Substitutions in a minibinder against a DUF861 domain-containing protein

The target was a DUF861 domain-containing protein from Hyphomicrobiales.

Target sequence: MVTGSDIRPHPGPYQGHDSKGTAYMPHPPVVQAALTAATLRPAPINPAWIIEGNPVARIASLSVSADGSAWTDLWECTAGSFHWHYEINETVQILEGGAIVTDRDGVVWDLKPGHVIRFLVGTKAHWRIPSYVRKVAFCSEPLPPSIFTLLRARNWLRRSAGRLMGRTVKT

Starting binder: MRYEYMSRRAYRELSRLMRRMERTGDWDKYRRRIRRVFRRAERRGDVARYRSSGNAANFFSFQRRGRTFLLYFDNGRLKVERLY

Predicted starting complex, target first:
């Protein structure tokens, strides 16, 4: 049941939006996080993708880049199995417990503490967690295709301009 | 607007959708509706950059005026927190 007064879990807009008082950049230039002190929040897995058990997942957002294109999460999950679709690029380091990940080609990865694995955007994988896993994840969005095309055009122009300037300068 | 990062109407709509998603288990349907709310807000310039998990936890982040906010559902209530 939600009332207008129940906006308190949403405590209202950011209280200190004083632009004059924000001589500091809104986004900190350096972010430090202690994994042992991170606050884990509920992050339930899509029930349609759960295959076995009742895996309970929780997440802590540790940092987000100033443009939002890259972020770091701490994640944990209890026993179960599920499908996972990677809509972003994700590098994972296992911190505790383990997981057995099977990629689309059927290759099996038995992940243990200290192991690092990277999933590229578009990857589908099967995760099986025998008992528990905790991992840190380093995530980034792929460039949109239109932006990638623009960057390729820019790079071509820079090469062309460099060749033209090289000829005129070599006089 | 009374709220820095979304209108009261948008907050109520997101709360309703996320609650229904958990209750019904029809995550694909309600996640599409939630994404539509954020895309609409982005087009209006009300928020910038939002993200959701692909297998979706009921956990999102978005940015407004260079600040990052977390949006998630906990014990039947929608929570919004500033990351920094």
């Amino acid at each position: 049941m939600v009332t207008g007064s129940d906006i308190r879990p949403h405590p209202g807009p950011y209280q200190g939006h004083d632009s004059k008082g924000t001589a500091y950049m809104p986004h900190p230039p350096v972010v430090q996080a202690a994994l042992t002190a991170a606050t884990l929040r509920p992050a339930p897995i899509n029930p349609a993708w759960i295959i076995e058990g009742n895996p309970v997942a929780r997440i802590a957002s540790l940092s987000v880049s100033a443009d939002g294109s890259a972020w770091t999460d701490l994640w944990e999950c209890t026993a179960g199995s599920f499908h996972w679709h990677y809509e972003i690029n994700e590098t994972v380091q296992i911190l505790e417990g383990g997981a057995i990940v099977t990629d689309r080609d059927g290759v099996v990865w038995d992940l243990k503490p200290g192991h690092v694995i990277r999933f590229l955007v578009g990857t589908k994988a099967h995760w099986r967690i025998p008992s528990y896993v905790r991992k840190v994840a380093f995530c980034s969005e792929p460039l949109p295709p239109s932006i990638f095309t623009l960057l390729r055009a820019r790079n071509w122009l820079r090469r062309s301009a460099g060749r033209l300037m090289g000829r005129t300068v070599k006089t | 607007m009374r709220y820095e990062y979304m209108s009261r109407r948008a907050y109520r709509e997101l709360s309703r959708l996320m609650r229904r998603m958990e209750r019904t288990g029809d995550w694909d349907k309600y996640r599409r509706r939630i994404r539509r709310v954020f895309r609409r807000a982005e087009r209006r310039g009300d928020v910038a950059r939002y993200r959701s998990s692909g297998n979706a936890a009921n956990f999102f982040s978005f940015q407004r005026r260079g600040r990052t906010f977390l949006l998630y559902f906990d014990n039947g209530r929608l929570k919004v927190e500033r990351l920094y």

All structures and effects on binding described here were predicted by computer, not measured.

Step 1. Y5N/R49K/R51K changed three binder loop residues. Y5 had no lasting target contact, R49 grazed the target's D67, G68 and E141, and R51 lay against its W71. The variant ranked worse than the starting baseline and could not be placed reliably. Lysine keeps the charge but lacks arginine's flat guanidinium, which may matter against tryptophan, though no substitution was isolated.

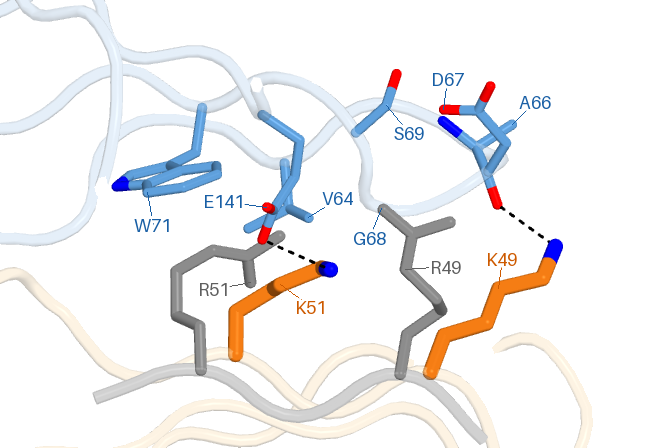
R51K and R49K near target D67, G68, W71 and E141, with old side chains gray, new ones orange and target residues blue. Here and below, any dashes link polar atoms that lie close in one sampled model; the text counts only contacts that most of the models share.

Step 2. S61V replaced a serine in the binder's first strand that had no steady hold on the target. The modelled interaction got weaker, and the pose became uncertain. The contacts do not explain why.

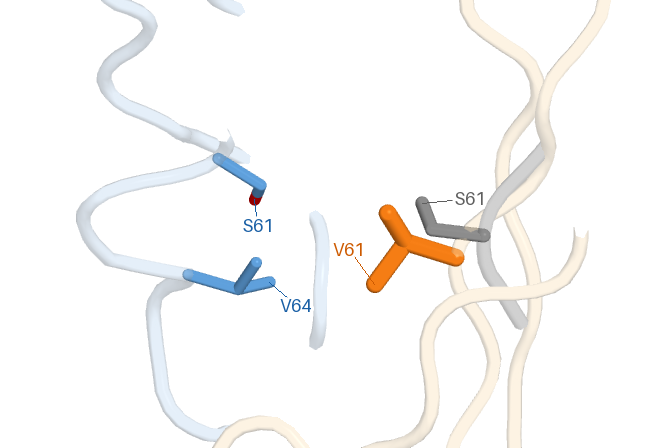
Binder S61V beside the target's S61 and V64.

Step 3. F59Y added a hydroxyl to a first-strand ring resting on the target's R41 and I59. This design ranked better and became the baseline. Y59 kept that packing and hydrogen-bonded to target S61, while the pose shifted and binder R65 reached target Y24. The hydroxyl probably helped by finding a polar partner without disturbing the ring's contacts.

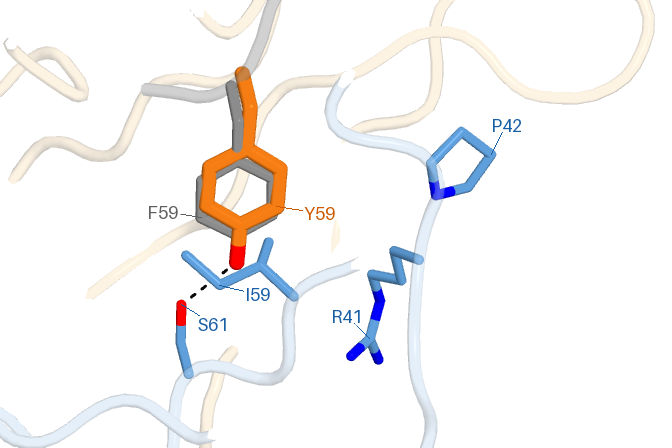
F59Y with target R41, P42, I59 and S61.

Step 4. N58F altered a binder loop residue that had no persistent contact in the baseline. The variant was expected to be a weaker binder and was dropped. F58 reached target P44, but the pose moved and binder R65 left target Y24, so the new packing apparently offered no net benefit.

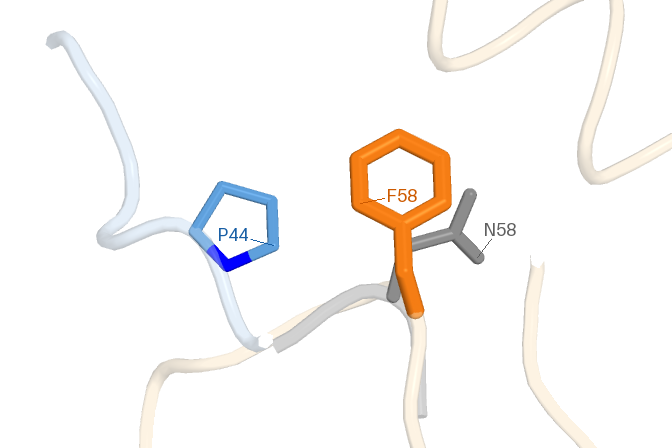
N58F next to target P44.

Step 5. E81A removed the third-strand carboxylate that formed a salt bridge with target R41. The modelled interaction got much weaker, and no dependable pose remained. Alanine cannot pair with arginine, which suggests that this bridge helped anchor the binder.

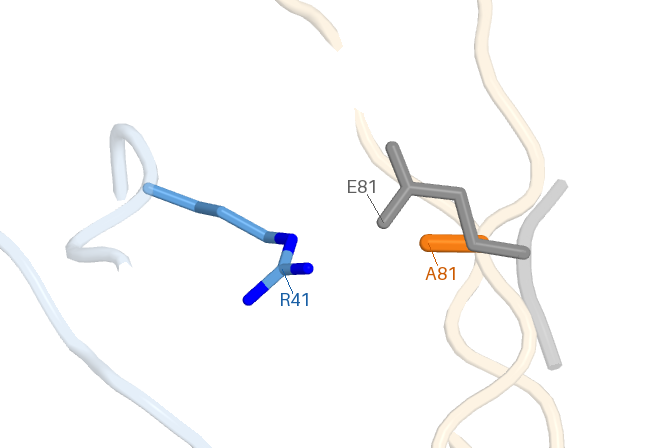
E81A and target R41, with the variant superposed on the baseline pose.

Step 6. Y72F took the hydroxyl from a second-strand tyrosine that hydrogen-bonded to target R41 and lay against R41 and P42. It ranked worse. F72 kept only the R41 packing, while binder Y59 lost target R41 and binder R67 lost target M25. The hydroxyl may have helped seat the ring across both of its target partners.

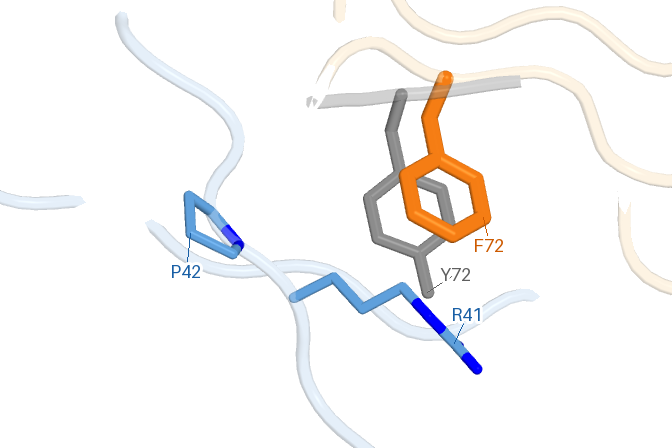
Y72F beside target R41 and P42.

Step 7. E22R/R65K/L83M combined changes to E22, a first-helix residue just brushing target P44; R65, a loop residue against target Y24; and L83, a loop residue on target S61 and S63. A much weaker binder was predicted. R22 still only brushed P44, K65 lost Y24, and M83 spread across target S61 to V64. The pose shifted, pulling binder R67 off target M25 and binder Y72 off target P42. These losses may have outweighed the methionine's wider reach, but the blame cannot be divided.

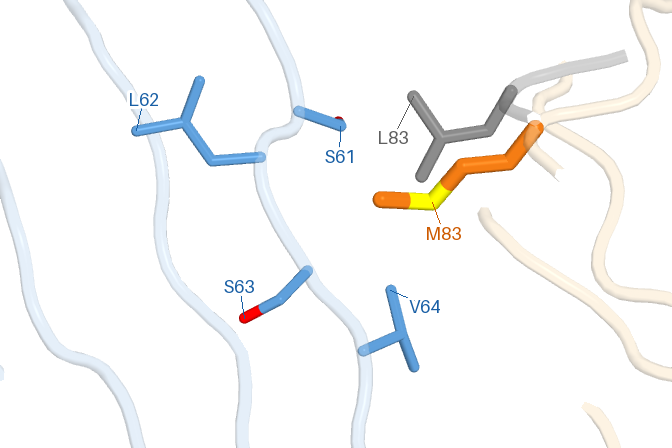
L83M along target S61, L62, S63 and V64.

Step 8. L70A shortened a second-strand leucine that sat against target S61. The design ranked far worse, with no trustworthy placement. A methyl group probably left too much empty space against the target's strand.

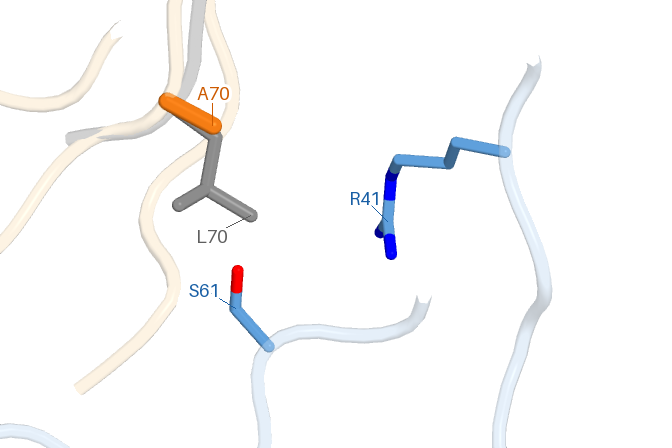
L70A near target R41 and S61, with the variant overlaid on the baseline pose.

Step 9. A57E put a charge at a binder loop position that lightly touched target A43 and P44. The modelled interaction weakened sharply, and the binder found no settled position. A long, charged side chain was probably a poor match for this closely approaching, nonpolar stretch.

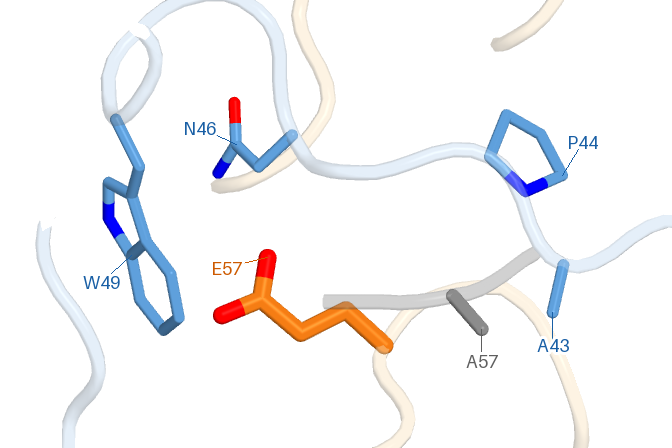
A57E near target A43, P44, N46 and W49, with the variant set onto the baseline pose.

Step 10. In D28E/R49L/R51Y, the original second-helix D28 grazed target N46, and R51 lay on target W71. R49 touched target D67 and G68, hydrogen-bonded to the D67 backbone and formed a salt bridge with E141. The combination ranked far worse and gave no reliable pose. Leucine offers no side-chain hydrogen bond, a possible cause, but either of the other changes could have been responsible.

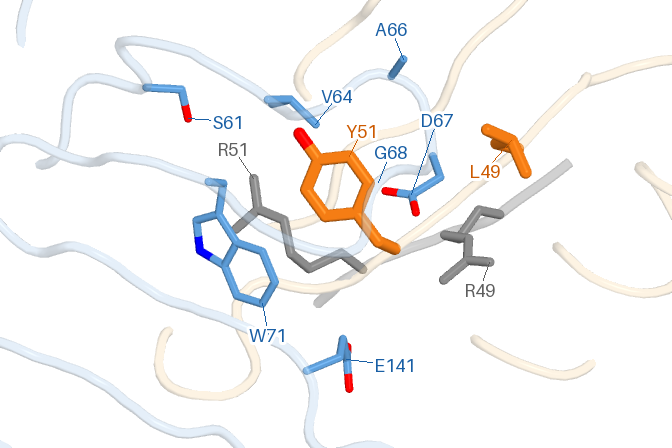
R51Y and R49L with target D67, G68, W71 and E141.

Step 11. W27F/R49N/A56S changed the second-helix tryptophan covering target P44 to P47, the arginine engaging target D67, G68 and E141, and a loop alanine skimming target P44. The modelled interaction got stronger, and all three substitutions entered the baseline. F27 retained N46 and P47, N49 kept the D67 backbone bond and G68 contact, and S56 lightly met target A43, P44 and W84. Binder G54 gained backbone hydrogen bonds to target N46 and W49. Better seating of that loop may explain the gain, though no single substitution can be credited. The E141 salt bridge was evidently dispensable here.

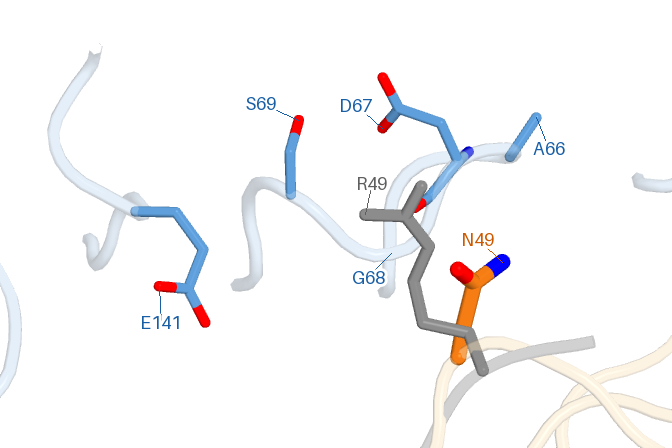
R49N near target A66, D67, G68, S69 and E141.

Step 12. N58F was tried on the new baseline, where N58 again had no steady partner. It ranked about the same and was not kept. F58 met target P44 and binder N55 gained target W49, but the binder's G54, R65 and G66 lost contacts with target W49, Y24 and H27, respectively. As in step 4, the ring seemed to trade contacts without a net gain.

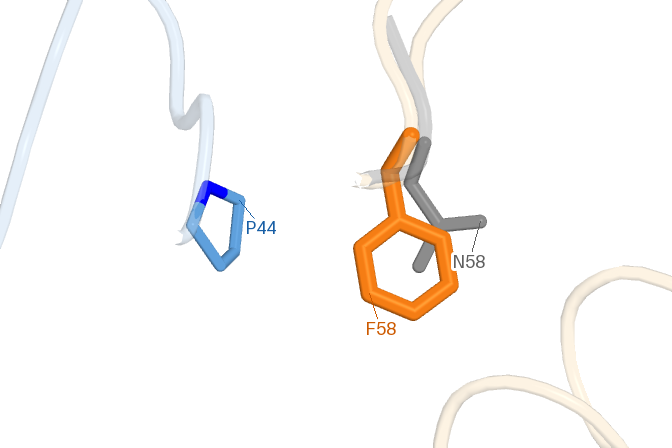
N58F and target P44.

Step 13. L83I moved the branch point of a loop side chain resting on target S61, S63 and V64. The variant was expected to be a far weaker binder. It adopted a different pose, with I83 against target T102 and H126 and a backbone hydrogen bond to target H83. Branching next to the backbone may have fitted the original site poorly, despite the unchanged size.

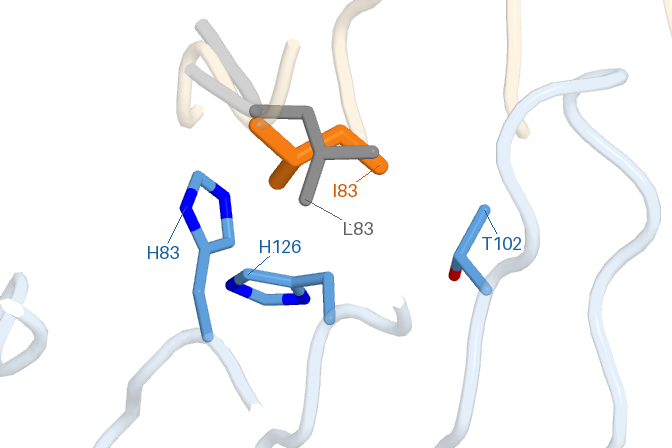
L83I with target H83, T102 and H126, the baseline binder overlaid on the variant's pose.

Step 14. Q63S shortened a first-strand glutamine that hydrogen-bonded to the backbone of target S65 and A66. The modelled interaction got weaker. The new serine made no lasting contact, and the pose shifted, separating binder R31, N49 and R65 from their bonds or packing with target E87, D67 and Y24, respectively. Serine was probably too short to reach the target's loop.

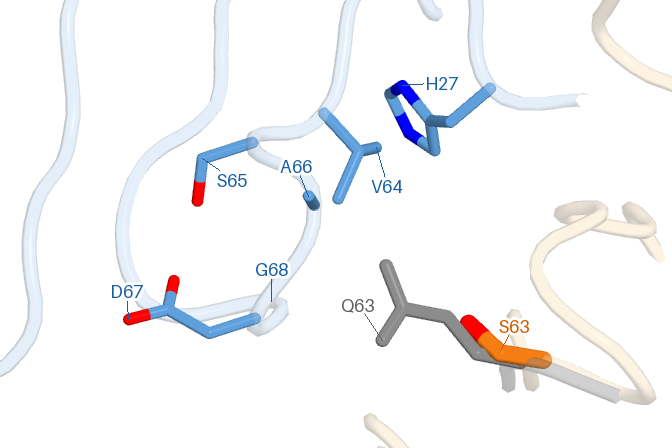
Q63S beside target S65, A66, D67 and G68.

Step 15. Y72E swapped the ring lying on target R41 and P42 for an acid. It ranked far worse. E72 did form a salt bridge with R41, but it lost P42, as did binder D74. The shifted pose also brought binder K79 near the like-charged R41 and broke contacts with target Y24 and H27. Together with step 6, this suggests that spanning R41 and P42 mattered more than another charge pair.

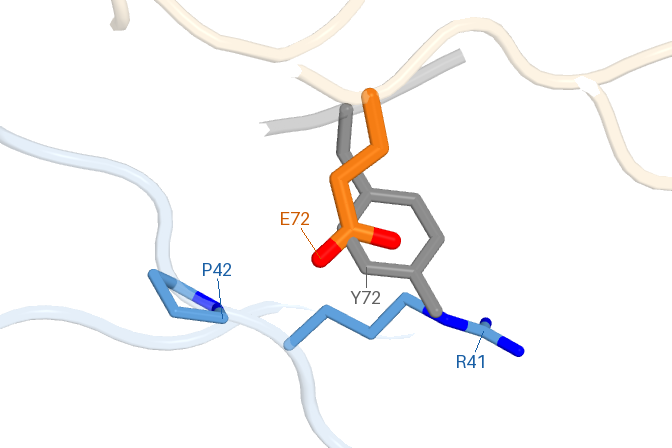
Y72E with target R41 and P42.

Step 16. A57P replaced a loop alanine that now touched target P44 and shared a backbone hydrogen bond with it. The design was expected to be a stronger binder and became the baseline. P57 had no steady contact itself, but binder S56 bonded to the backbone of target A43, F27 regained target P44, and N55 met target W49. Binder G54, N55 and R65 lost contacts with target W49, H85 and Y24, respectively. Proline probably stiffened the loop in a useful shape, without the length and charge of the glutamate in step 9.

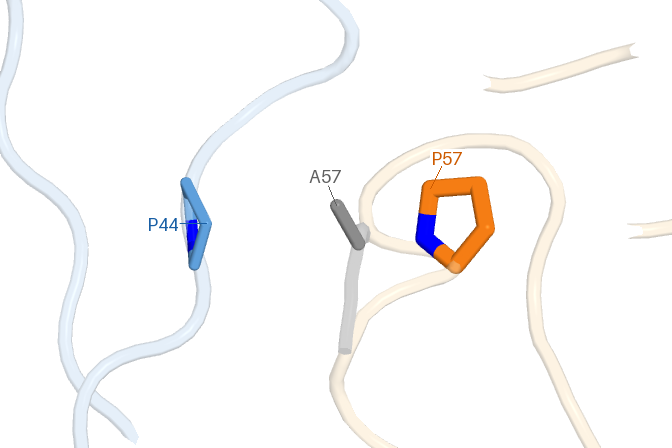
A57P next to target P44.

Step 17. N49V/S56I/Q63Y replaced three binder residues that hydrogen-bonded to the target's backbone: N49 at D67, S56 at A43 and P44, and Q63 at S65. The modelled interaction got far weaker, and the placement was uncertain. Valine and isoleucine lack polar side chains and tyrosine has a different reach, so lost hydrogen bonds are a plausible, collective cause.

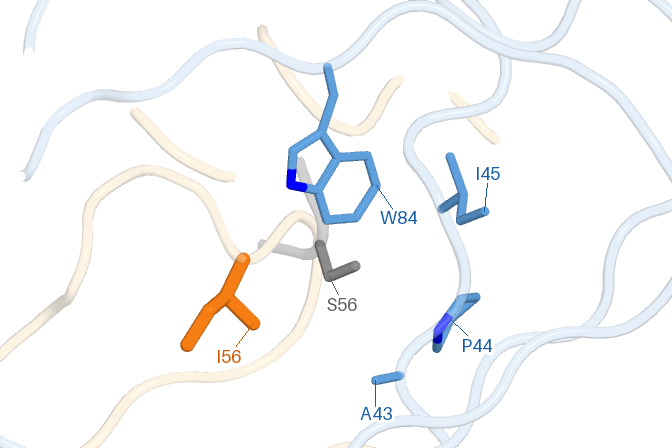
S56I near target A43, P44, I45 and W84, with the variant superposed on the baseline pose.

Step 18. E81W put a bulky ring in place of the glutamate paired with target R41. The variant ranked far worse and was discarded. It took a different pose, with W81 against target I51 and E52. Since both small and large uncharged replacements failed, the missing carboxylate was the likeliest reason.

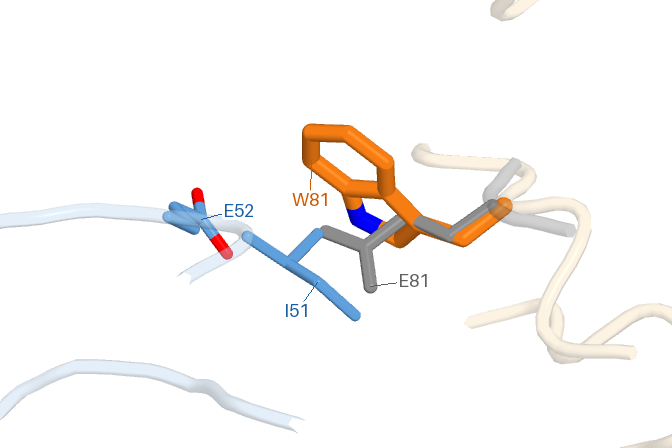
E81W with target I51 and E52, the baseline binder overlaid on the variant's pose.

The best design came from step 16 and carried W27F/R49N/A56S/A57P/F59Y. It ranked far better than the start, and its interface was predicted with confidence.

Final binder: MRYEYMSRRAYRELSRLMRRMERTGDFDKYRRRIRRVFRRAERRGDVANYRSSGNSPNYFSFQRRGRTFLLYFDNGRLKVERLY

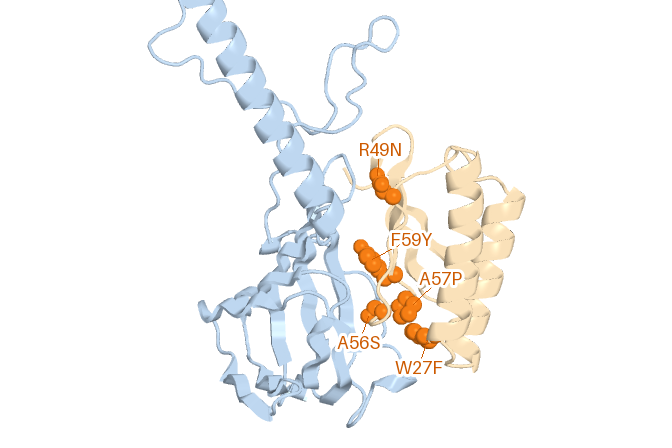
The whole final complex, with the target pale blue, the binder pale orange and side chains differing from the start as orange spheres.

Against this target, the predictions favored a binder whose strands surrounded target R41 and the strand holding S61. That meant an acid at binder position 81, tyrosines at 59 and 72 for combined packing and hydrogen bonding, leucines at 70 and 83, and a glutamine at 63 long enough to reach the backbone of target S65. Along target A43 to W49, they favored a binder loop with proline at 57, beside G54 and N55 making backbone hydrogen bonds. F27, N49 and S56 were supported only as a group. Binder R51 on target W71 and Y84 near target P28, V31 and V64 also contributed contacts, but neither was tested alone.

The predictions argued against removing the charge at binder position 81, placing an acid at 57 or 72, shortening 63 or 70, and introducing beta-branching at 61 or 83. An aromatic ring at 58 brought no benefit: a new contact was of little use when it came at the expense of established ones.